# Fitting a minibinder to a heavy-metal-associated domain

The target is a heavy-metal-associated domain-containing protein from a Chloroflexota bacterium, or possibly one domain of it. The binding site combines a cysteine-bearing loop and helix with a run of glutamates and the loop that follows them.

Target sequence: MAATSTLTRTAPDISCEHCANAITGALTAIDGVAAVSVDVDEKRVDVEYDAAATTDEQIDAVLEEEGYPPLR

Starting minibinder, 89 residues: NEEEEEEEEGDSFEGKLIRFIRKIRRIIIRKLGQILLAFIDFLRELRQASEEDREELLRKFIEDAIALILNMIRQIIREFIKFIEELLQ

The predicted pose of the binder on its target:
Amino acid sequence: MAATSTLTRTAPDISCEHCANAITGALTAIDGVAAVSVDVDEKRVDVEYDAAATTDEQIDAVLEEEGYPPLR
Amino acid sequence: NEEEEEEEEGDSFEGKLIRFIRKIRRIIIRKLGQILLAFIDFLRELRQASEEDREELLRKFIEDAIALILNMIRQIIREFIKFIEELLQ
């Protein structure tokens, strides 16, 4: 039943593995987020989420709040 | 009488300042927690590392800690700018 959407964002402030861990922890805590993948070398975040439970805007807001604002 | 001025919900200087300070405190606490977790990971890896790997592990931790600190500073600056913009509107 759950529809899974995907989101890809570049967050240039990602620079280390513990930066990636912080992002993963924060995004996974969002209700509706199913999976998070962070590529430190490419500074890329990939999120699988249930669009009925959360939105692109909420995911972007959490990235910004955690200190890794995504590119416009 | 001065004790009944309770309208501090965001338009007063004091209300805006209090929210700003709370945001800064939250940022600092979160980043210190992340740095502590990085330090714990470093200690775990150090316990299992050969002597040859020790310097590399320390360098990685220091680089990660610096990155987290710089990110914290960047967040604080962004919040300060938002606070100033809020005061000027």
């Amino acid at each position: 039943m759950a529809a899974t959407s995907t989101l890809t964002r570049t967050a240039p402030d990602i620079s280390c593995e513990h930066c990636a861990n912080a992002i993963t922890g924060a995004l996974t805590a969002i209700d509706g987020v199913a999976a998070v993948s962070v590529d430190v070398d490419e500074k890329r975040v990939d999120v699988e989420y249930d669009a009925a439970a959360t939105t692109d805007e909420q995911i972007d807001a959490v990235l910004e709040e955690e200190g890794y604002p995504p590119l416009r | 009488n001065e004790e009944e001025e309770e309208e501090e919900e965001g338009d007063s200087f004091e209300g805006k300042l209090i929210r700003f300070i709370r945001k800064i405190r939250r940022i600092i606490i979160r980043k210190l927690g992340q740095i502590l977790l990085a330090f714990i990971d470093f200690l775990r890896e150090l316990r299992q590392a050969s002597e040859e790997d020790r310097e590399e592990l320390l360098r990685k931790f220091i680089e990660d800690a610096i990155a987290l600190i710089l990110n914290m500073i960047r967040q604080i600056i962004r919040e300060f700018i938002k606070f100033i913009e809020e005061l000027l509107q």

On the target, Cys16, His18 and Cys19 form one patch, with Asp13 and Glu17 nearby. The other runs from target Glu64, Glu65 and Glu66 through Gly67, Tyr68 and Pro69. The binder meets them with helices 2 and 3.

Every structure and outcome here is computed rather than measured. Each trial mutates the best binder so far, called the reference, and is compared with it. Residues belong to the binder unless identified as the target's.

## Helix 2 and its partners on helix 3

Problem: Trial 1 makes two conservative mutations, p.Gln34Asn in helix 2 and p.Arg74Lys in helix 3. Do they matter?

Solution: The design ranks far higher and becomes the reference. The shorter Asn34 keeps the hydrogen bond to target Glu66 but leaves target Ala22, while Lys74 preserves the salt bridge to target Asp13. These contacts do not explain so large a gain.

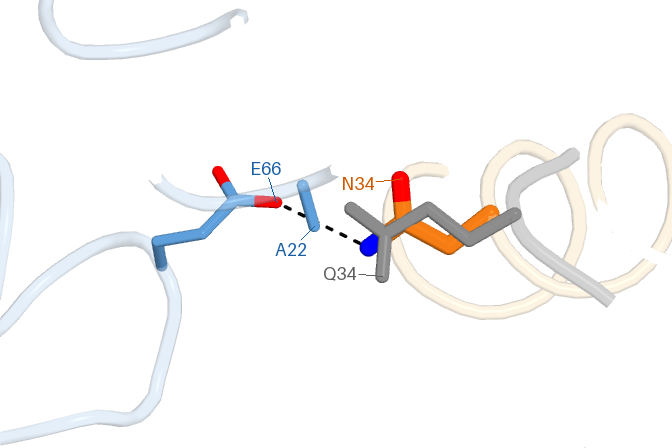
The p.Gln34Asn site, with the old side chain gray, the new one orange, and target Ala22 and Glu66 blue. The close-ups each come from a single predicted structure, whose polar contacts are dashed; the text goes by what most predictions agree on, which may be fewer bonds.

Problem: Trial 2 introduces rings with p.Arg30Phe and p.Lys74His. How do they fare?

Solution: They rank far lower. Arg30 pairs with target Glu65 and Glu66, and Lys74 with target Asp13, whereas the variant cannot be placed reliably. Removing positive charges opposite an acidic surface is a likely cause.

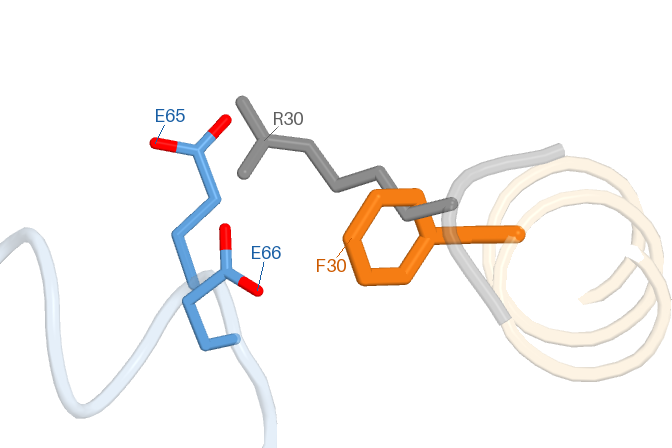
The p.Arg30Phe site beside target Glu65 and Glu66.

Problem: What follows from p.Ala38Val and p.Asp41Thr, both in helix 2, in trial 3?

Solution: The calculation strongly disfavors them and finds no dependable complex. In the reference, Ala38 rests against target His18 and Asp41 hydrogen-bonds to it. Valine may crowd the ring, threonine lacks the carboxylate, and both branch near the backbone, which suits helices poorly.

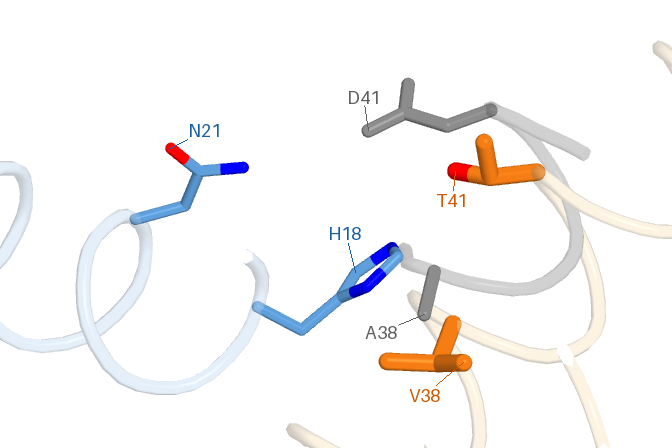
The p.Ala38Val and p.Asp41Thr sites with target His18 and Asn21.

Problem: Trial 4 combines p.Gly10Asp, p.Arg30Ile, p.Gln75Asn and p.Ile84Leu. Where does it rank?

Solution: It ranks higher, and all four mutations carry forward. Asn75 hydrogen-bonds to the target backbone at Gly67, where glutamine reached target Glu65. Ile30 gives up arginine's salt bridges but still lies against target Glu65, as Arg26 now does, and Asp64 gains a hydrogen bond to the backbone of target His18. Positions 10, in a loop, and 84, in helix 3, make no lasting target contact. The overall fit may improve, but no mutation can be credited alone.

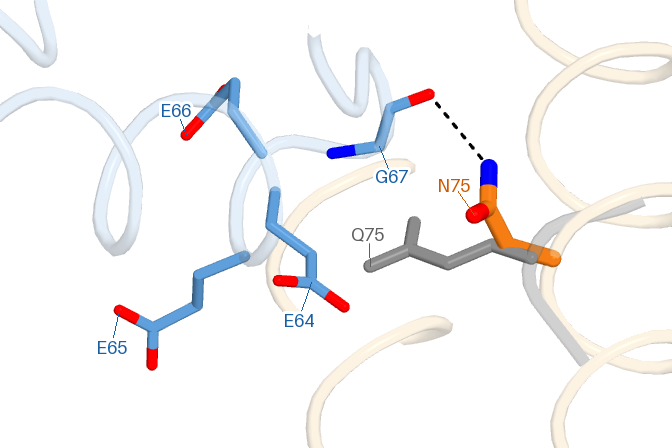
The p.Gln75Asn site near target Glu65 and Gly67.

Problem: What happens when trial 5 lengthens two amides with p.Asn34Gln and p.Asn75Gln?

Solution: The design ranks lower. Gln34 adds contacts with target Ala22 and the backbone of target Glu66. However, position 75 loses its hydrogen bond to target Gly67, and Asp64 its bond to the backbone of target His18. Shorter amides may let helix 3 sit better against the target backbone.

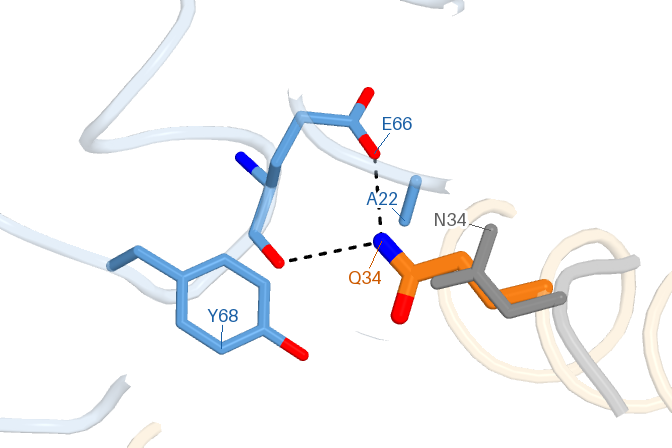
The p.Asn34Gln site with target Ala22, Glu66 and Tyr68.

Problem: Trial 6 pairs p.Ile30Arg with p.Ala67Gly. What is the balance?

Solution: The pair is strongly disfavored. Arg30 recovers salt bridges to target Glu65 and Glu66, but Gly67 only grazes the target cysteines, where alanine sat against target Cys16. Arg26 and Lys74 also lose packing. Since earlier references tolerate Arg30, suspicion falls on glycine, which removes a methyl group and tends to loosen helices.

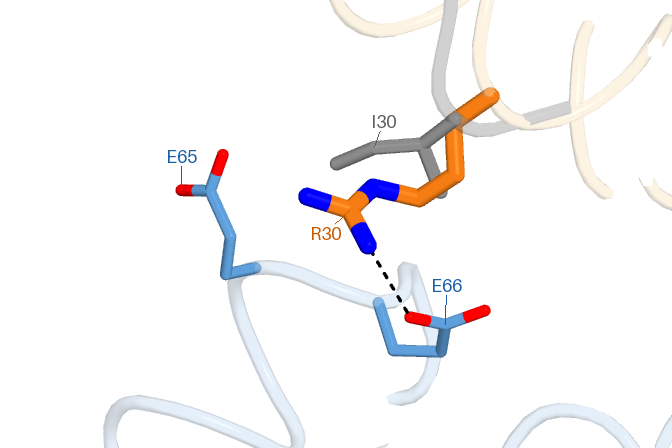
The p.Ile30Arg site beside target Glu65 and Glu66.

## Helix 3 and the scaffold behind it

Problem: How do p.Asp64His and p.Leu68Gln, one helical turn apart, perform in trial 7?

Solution: They rank far lower, with no trustworthy binding pose. Asp64 touches target Cys16 and hydrogen-bonds to both the backbone and ring of target His18, while Leu68 covers target His18 and Cys19. Histidine probably cannot reproduce those bonds, and glutamine makes a nonpolar contact polar.

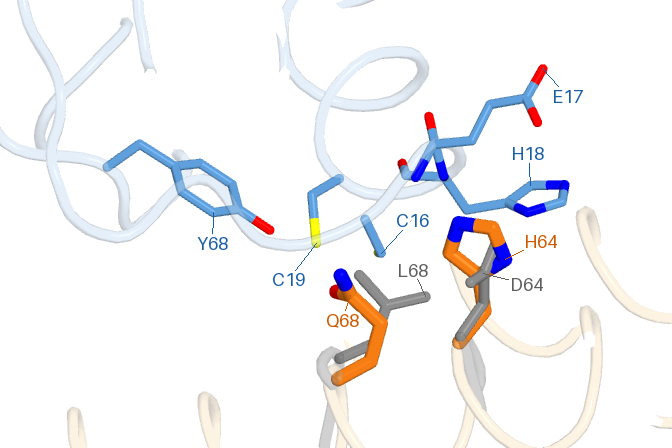
The p.Asp64His and p.Leu68Gln sites with target Cys16, His18 and Cys19.

Problem: Trial 8 relocates the leucine through p.Asp64Leu and p.Leu68Gly. What results?

Solution: The calculation strongly disfavors the move and leaves the binder's placement uncertain. Leucine resembles aspartate in shape, but its side chain cannot hydrogen-bond to target His18. Glycine has no side chain to lay against target Cys19.

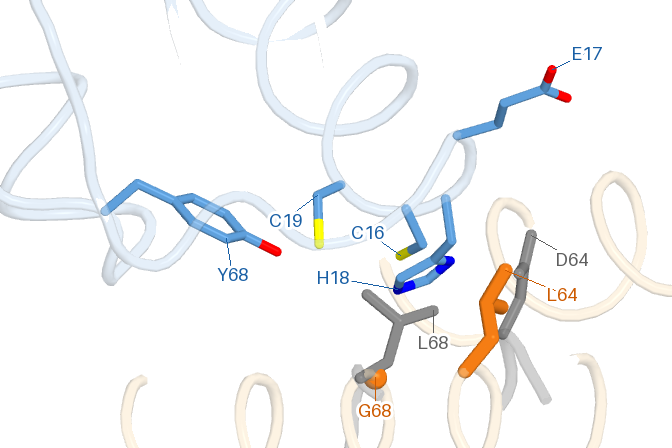
The p.Asp64Leu and p.Leu68Gly sites with target Cys16, His18 and Cys19.

Problem: What do two glutamates, p.Asn71Glu and p.Lys74Glu, bring to trial 9?

Solution: The design ranks far lower, and no reliable complex emerges. Asn71 hydrogen-bonds to the backbone of target Gly67 and leans on target Tyr68, while Lys74 pairs with target Asp13. The new negative charges plausibly repel that aspartate, and glutamate lacks asparagine's hydrogen-bond donor.

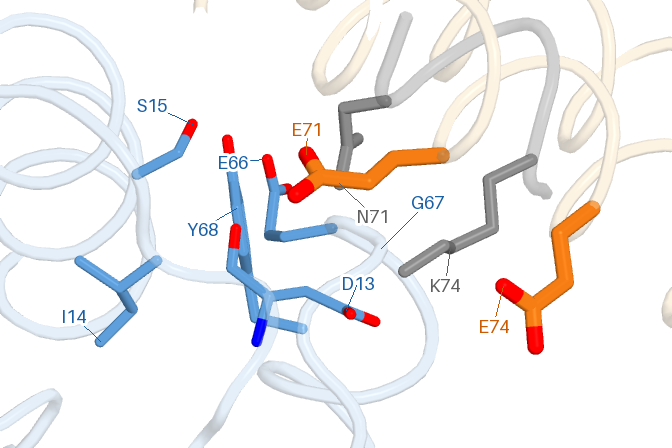
The p.Asn71Glu and p.Lys74Glu sites near target Asp13, Gly67 and Tyr68.

Problem: Trial 10 enlarges two side chains with p.Asn71Tyr and p.Lys82Arg. How does it compare?

Solution: It ranks far below the reference and has no convincing pose. Lys82 only brushes target Glu64 in this reference, and arginine keeps its charge. The likelier difficulty is a bulky tyrosine where Asn71 fits against target Gly67 and Tyr68.

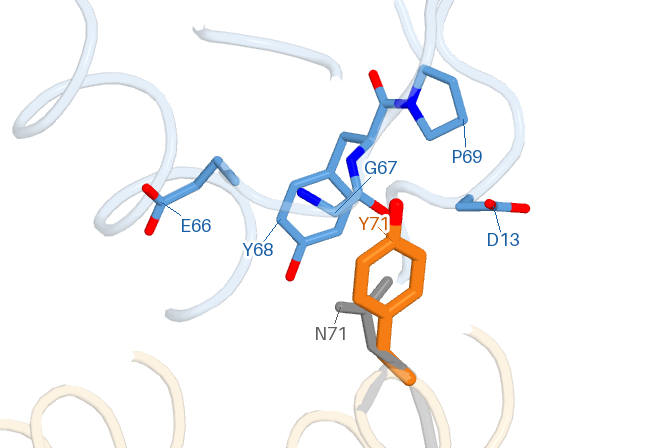
The p.Asn71Tyr site with target Gly67, Tyr68 and Pro69.

Problem: Trial 11 makes p.Glu2Pro in helix 1 and p.Leu57Tyr in helix 3. Does the ranking move?

Solution: The calculation favors the pair, making this the new reference. Neither position holds a steady target contact before or after, so contacts do not explain the gain. An effect on the binder's own fold is possible, and proline is often accommodated at a helix's start.

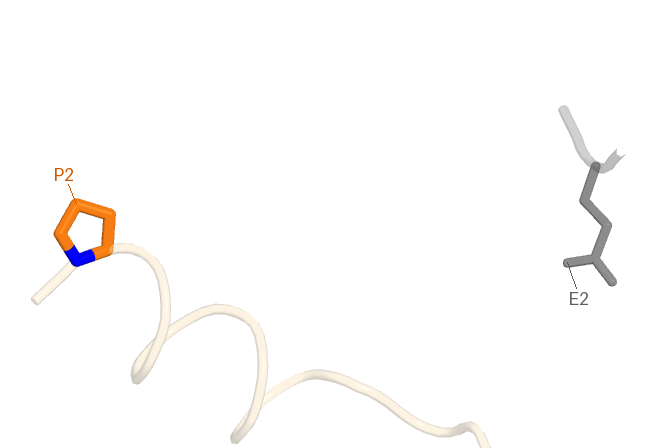
The p.Glu2Pro site, with no target residue close enough to draw.

Problem: What is the effect of p.Asp64Ile with p.Leu68Ser in trial 12?

Solution: The variant ranks far lower and cannot be positioned with confidence. Isoleucine removes the carboxylate that bonds to target His18, and small, polar serine replaces the leucine against target Cys19. As in trials 7 and 8, both positions change together, so their contributions remain entangled.

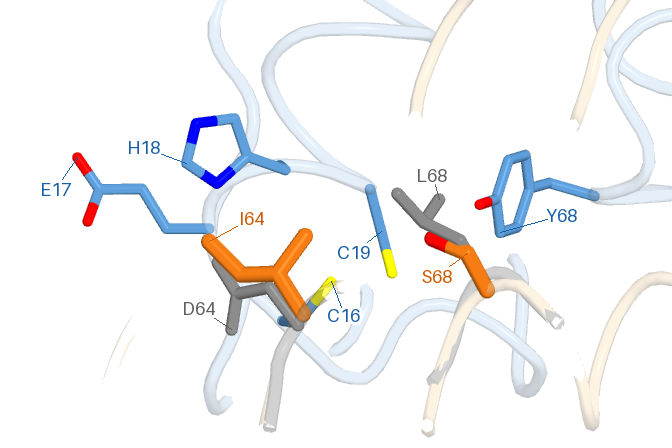
The p.Asp64Ile and p.Leu68Ser sites with target Cys16, His18 and Cys19.

## The charged rim

Problem: Trial 13 installs neutral polar residues with p.Ile30Thr and p.Lys60Gln. How are they received?

Solution: The calculation strongly disfavors them. Ile30's contact with target Glu65 gives way to a glancing touch on target Glu66. Lys60, in helix 3, forms a salt bridge with target Glu17 that glutamine does not replace, and Arg26 loses its hold on target Glu65. Both helices appear to lose support.

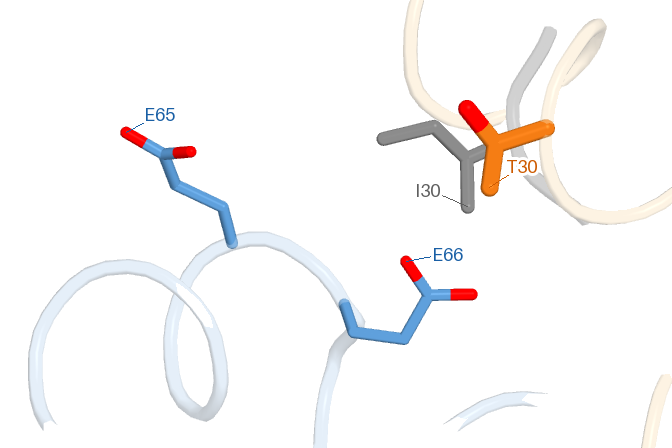
The p.Ile30Thr site beside target Glu65 and Glu66.

Problem: Where do p.Lys31His and p.Lys74Tyr place trial 14?

Solution: It ranks far lower, without a credible docked arrangement. Lys31 reaches from helix 2 to hydrogen-bond with target Tyr68 and the backbone of target Glu66, while Lys74 pairs with target Asp13. Rigid, largely neutral rings probably substitute poorly for these flexible, charged chains.

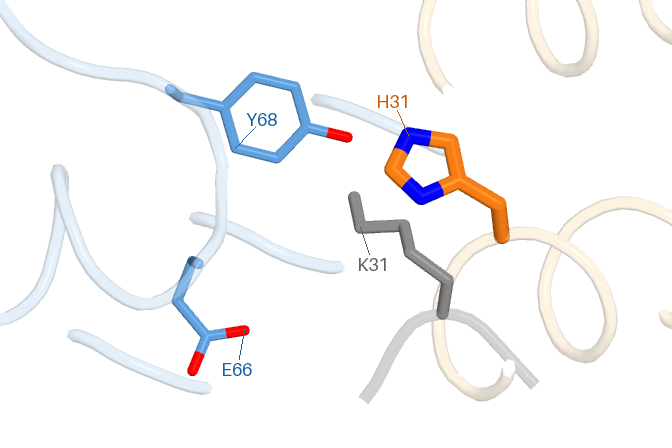
The p.Lys31His site with target Glu66 and Tyr68.

Problem: Trial 15 changes one residue on each contacting helix, with p.Arg26Tyr and p.Lys74Ser. What happens?

Solution: The combination is strongly disfavored, and its pose is unresolved. Arg26 forms a salt bridge with target Glu65, as Lys74 does with target Asp13. Neither replacement is charged, again suggesting that the target's acids need positive partners.

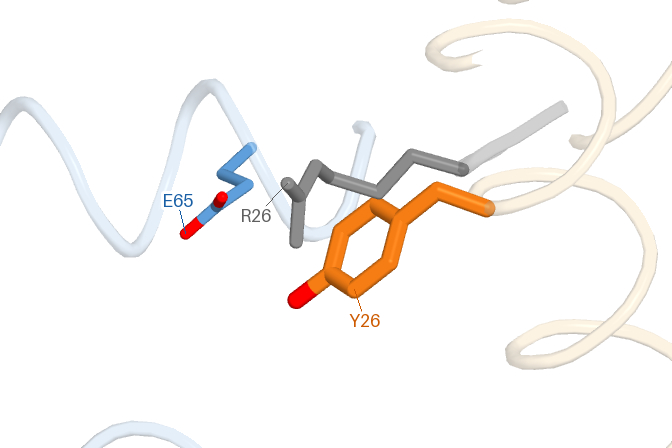
The p.Arg26Tyr site beside target Glu65.

Problem: How does trial 16 fare with p.Asp41Pro and p.Arg78Lys?

Solution: It ranks far lower and yields no dependable pose. Arg78 pairs with target Asp13 and lies against target Pro69, and lysine at least retains the charge. Proline seems the greater disruption, since it removes Asp41's means of bonding to target His18 and may kink helix 2.

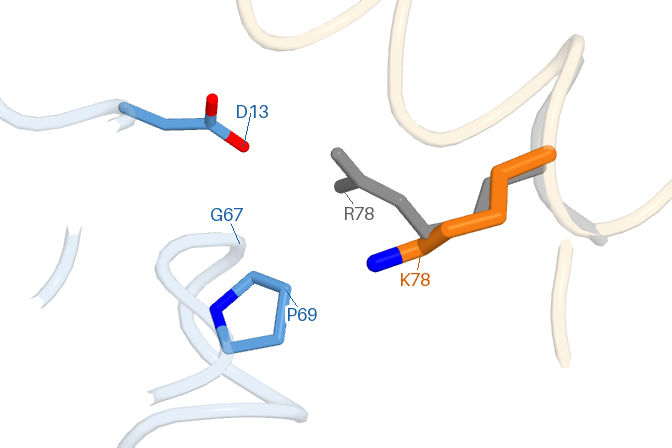
The p.Arg78Lys site with target Asp13, Gly67 and Pro69.

Problem: Trial 17 brings together p.Arg26Asn, p.Lys60His, p.Asp64Arg and p.Lys82Met. What is their joint effect?

Solution: The calculation strongly disfavors the set and settles on no reliable complex. Arg26, Lys60 and Lys82 form salt bridges with target Glu65, Glu17 and Glu64, respectively, and all become largely neutral. A long cation also replaces the aspartate at target His18. Any of these changes could contribute.

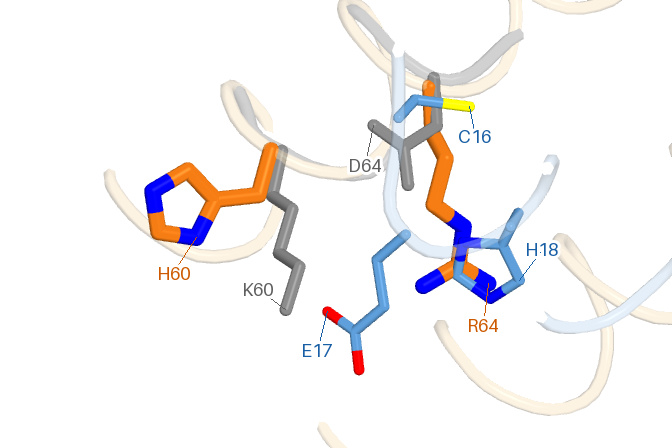
The p.Asp64Arg and p.Lys60His sites with target Cys16, Glu17 and His18.

## Around the target's histidine and tyrosine

Problem: Trial 18 shrinks one alanine and enlarges another, with p.Ala38Gly and p.Ala67Glu. How does that rank?

Solution: It ranks far lower. Gly38 nearly loses alanine's contact with target His18. Glu67 still touches target Cys16 and adds a hydrogen bond to target Ser15, but Asp64 loses its bond to the backbone of target His18. The new bond apparently cannot offset a poorer fit around the histidine.

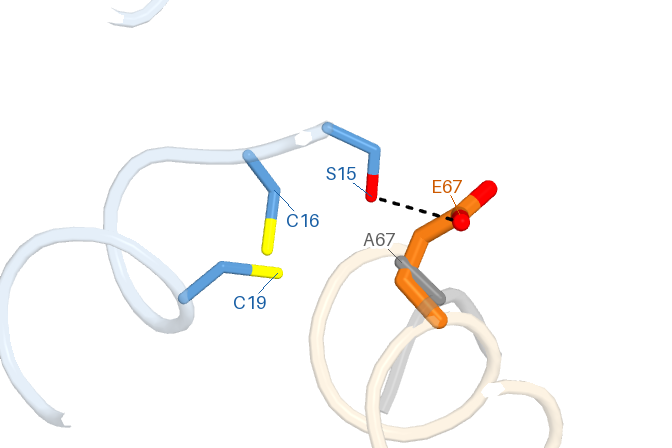
The p.Ala67Glu site with target Ser15, Cys16 and Cys19.

Problem: What comes of p.Arg26Lys and p.Asn71Val in trial 19?

Solution: The pair is strongly disfavored by the calculation. Lys26 preserves the packing and salt bridge with target Glu65. Val71 sits against target Gly67 and Tyr68 without asparagine's hydrogen bond to the backbone, and Lys31 loses its bond to target Tyr68. This suggests that packing alone is insufficient along this loop.

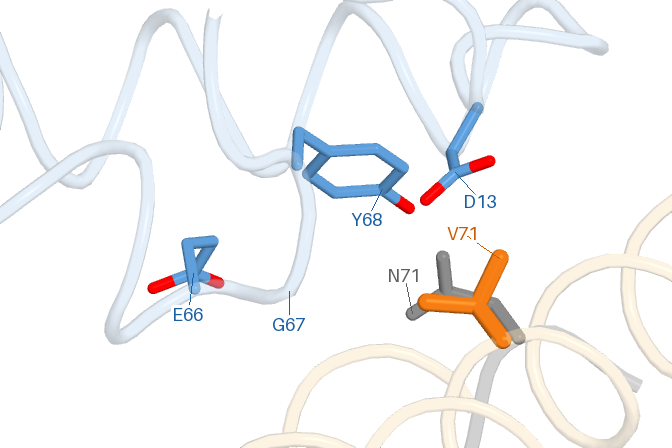
The p.Asn71Val site near target Gly67 and Tyr68.

## What this target wants from a binder

The best design is the reference from trial 11, which ranks far higher than the start and has a confidently predicted interface. It carries p.Glu2Pro, p.Gly10Asp, p.Arg30Ile, p.Gln34Asn, p.Leu57Tyr, p.Arg74Lys, p.Gln75Asn and p.Ile84Leu.

Final sequence: NPEEEEEEEDDSFEGKLIRFIRKIRRIIIIKLGNILLAFIDFLRELRQASEEDREEYLRKFIEDAIALILNMIKNIIREFIKFLEELLQ

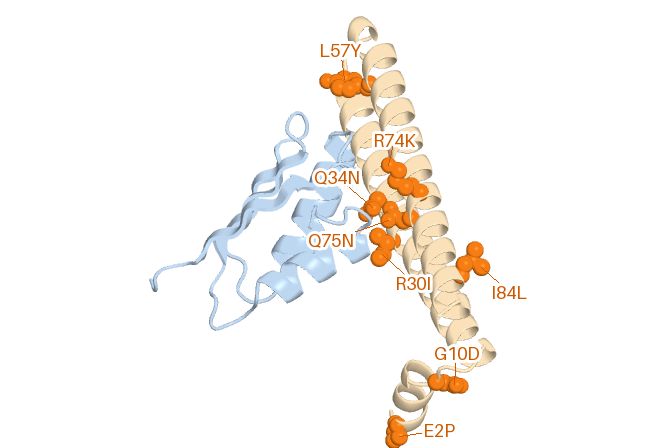
The whole final complex, with the target pale blue, the binder pale orange and side chains that differ from the start as orange spheres.

Because mutations always come in groups, preferences at single positions are inferences. Around target Cys16, His18 and Cys19, the predictions favor a close fit: alanines at binder positions 38 and 67, a nonpolar Leu68, and Asp41 and Asp64 hydrogen-bonding to the histidine. Along target Glu66 to Tyr68, they favor short amides at binder positions 34, 71 and 75, supported by Lys31.

At the rim, they favor positive partners for the target's acids: Arg26 for target Glu65, Lys60 for target Glu17, Lys74 and Arg78 for target Asp13, and, less certainly, Lys82 for target Glu64. Position 30 can do without a charge, with isoleucine providing packing instead.

The predictions argue against stripping several rim charges, replacing Asp64 and Leu68 together, giving up the amide at position 71, or putting glycine or proline into the contacting stretches of helix. They tend to favor designs that preserve hydrogen bonds to the target backbone at His18 and Gly67, even over variants that add contacts elsewhere.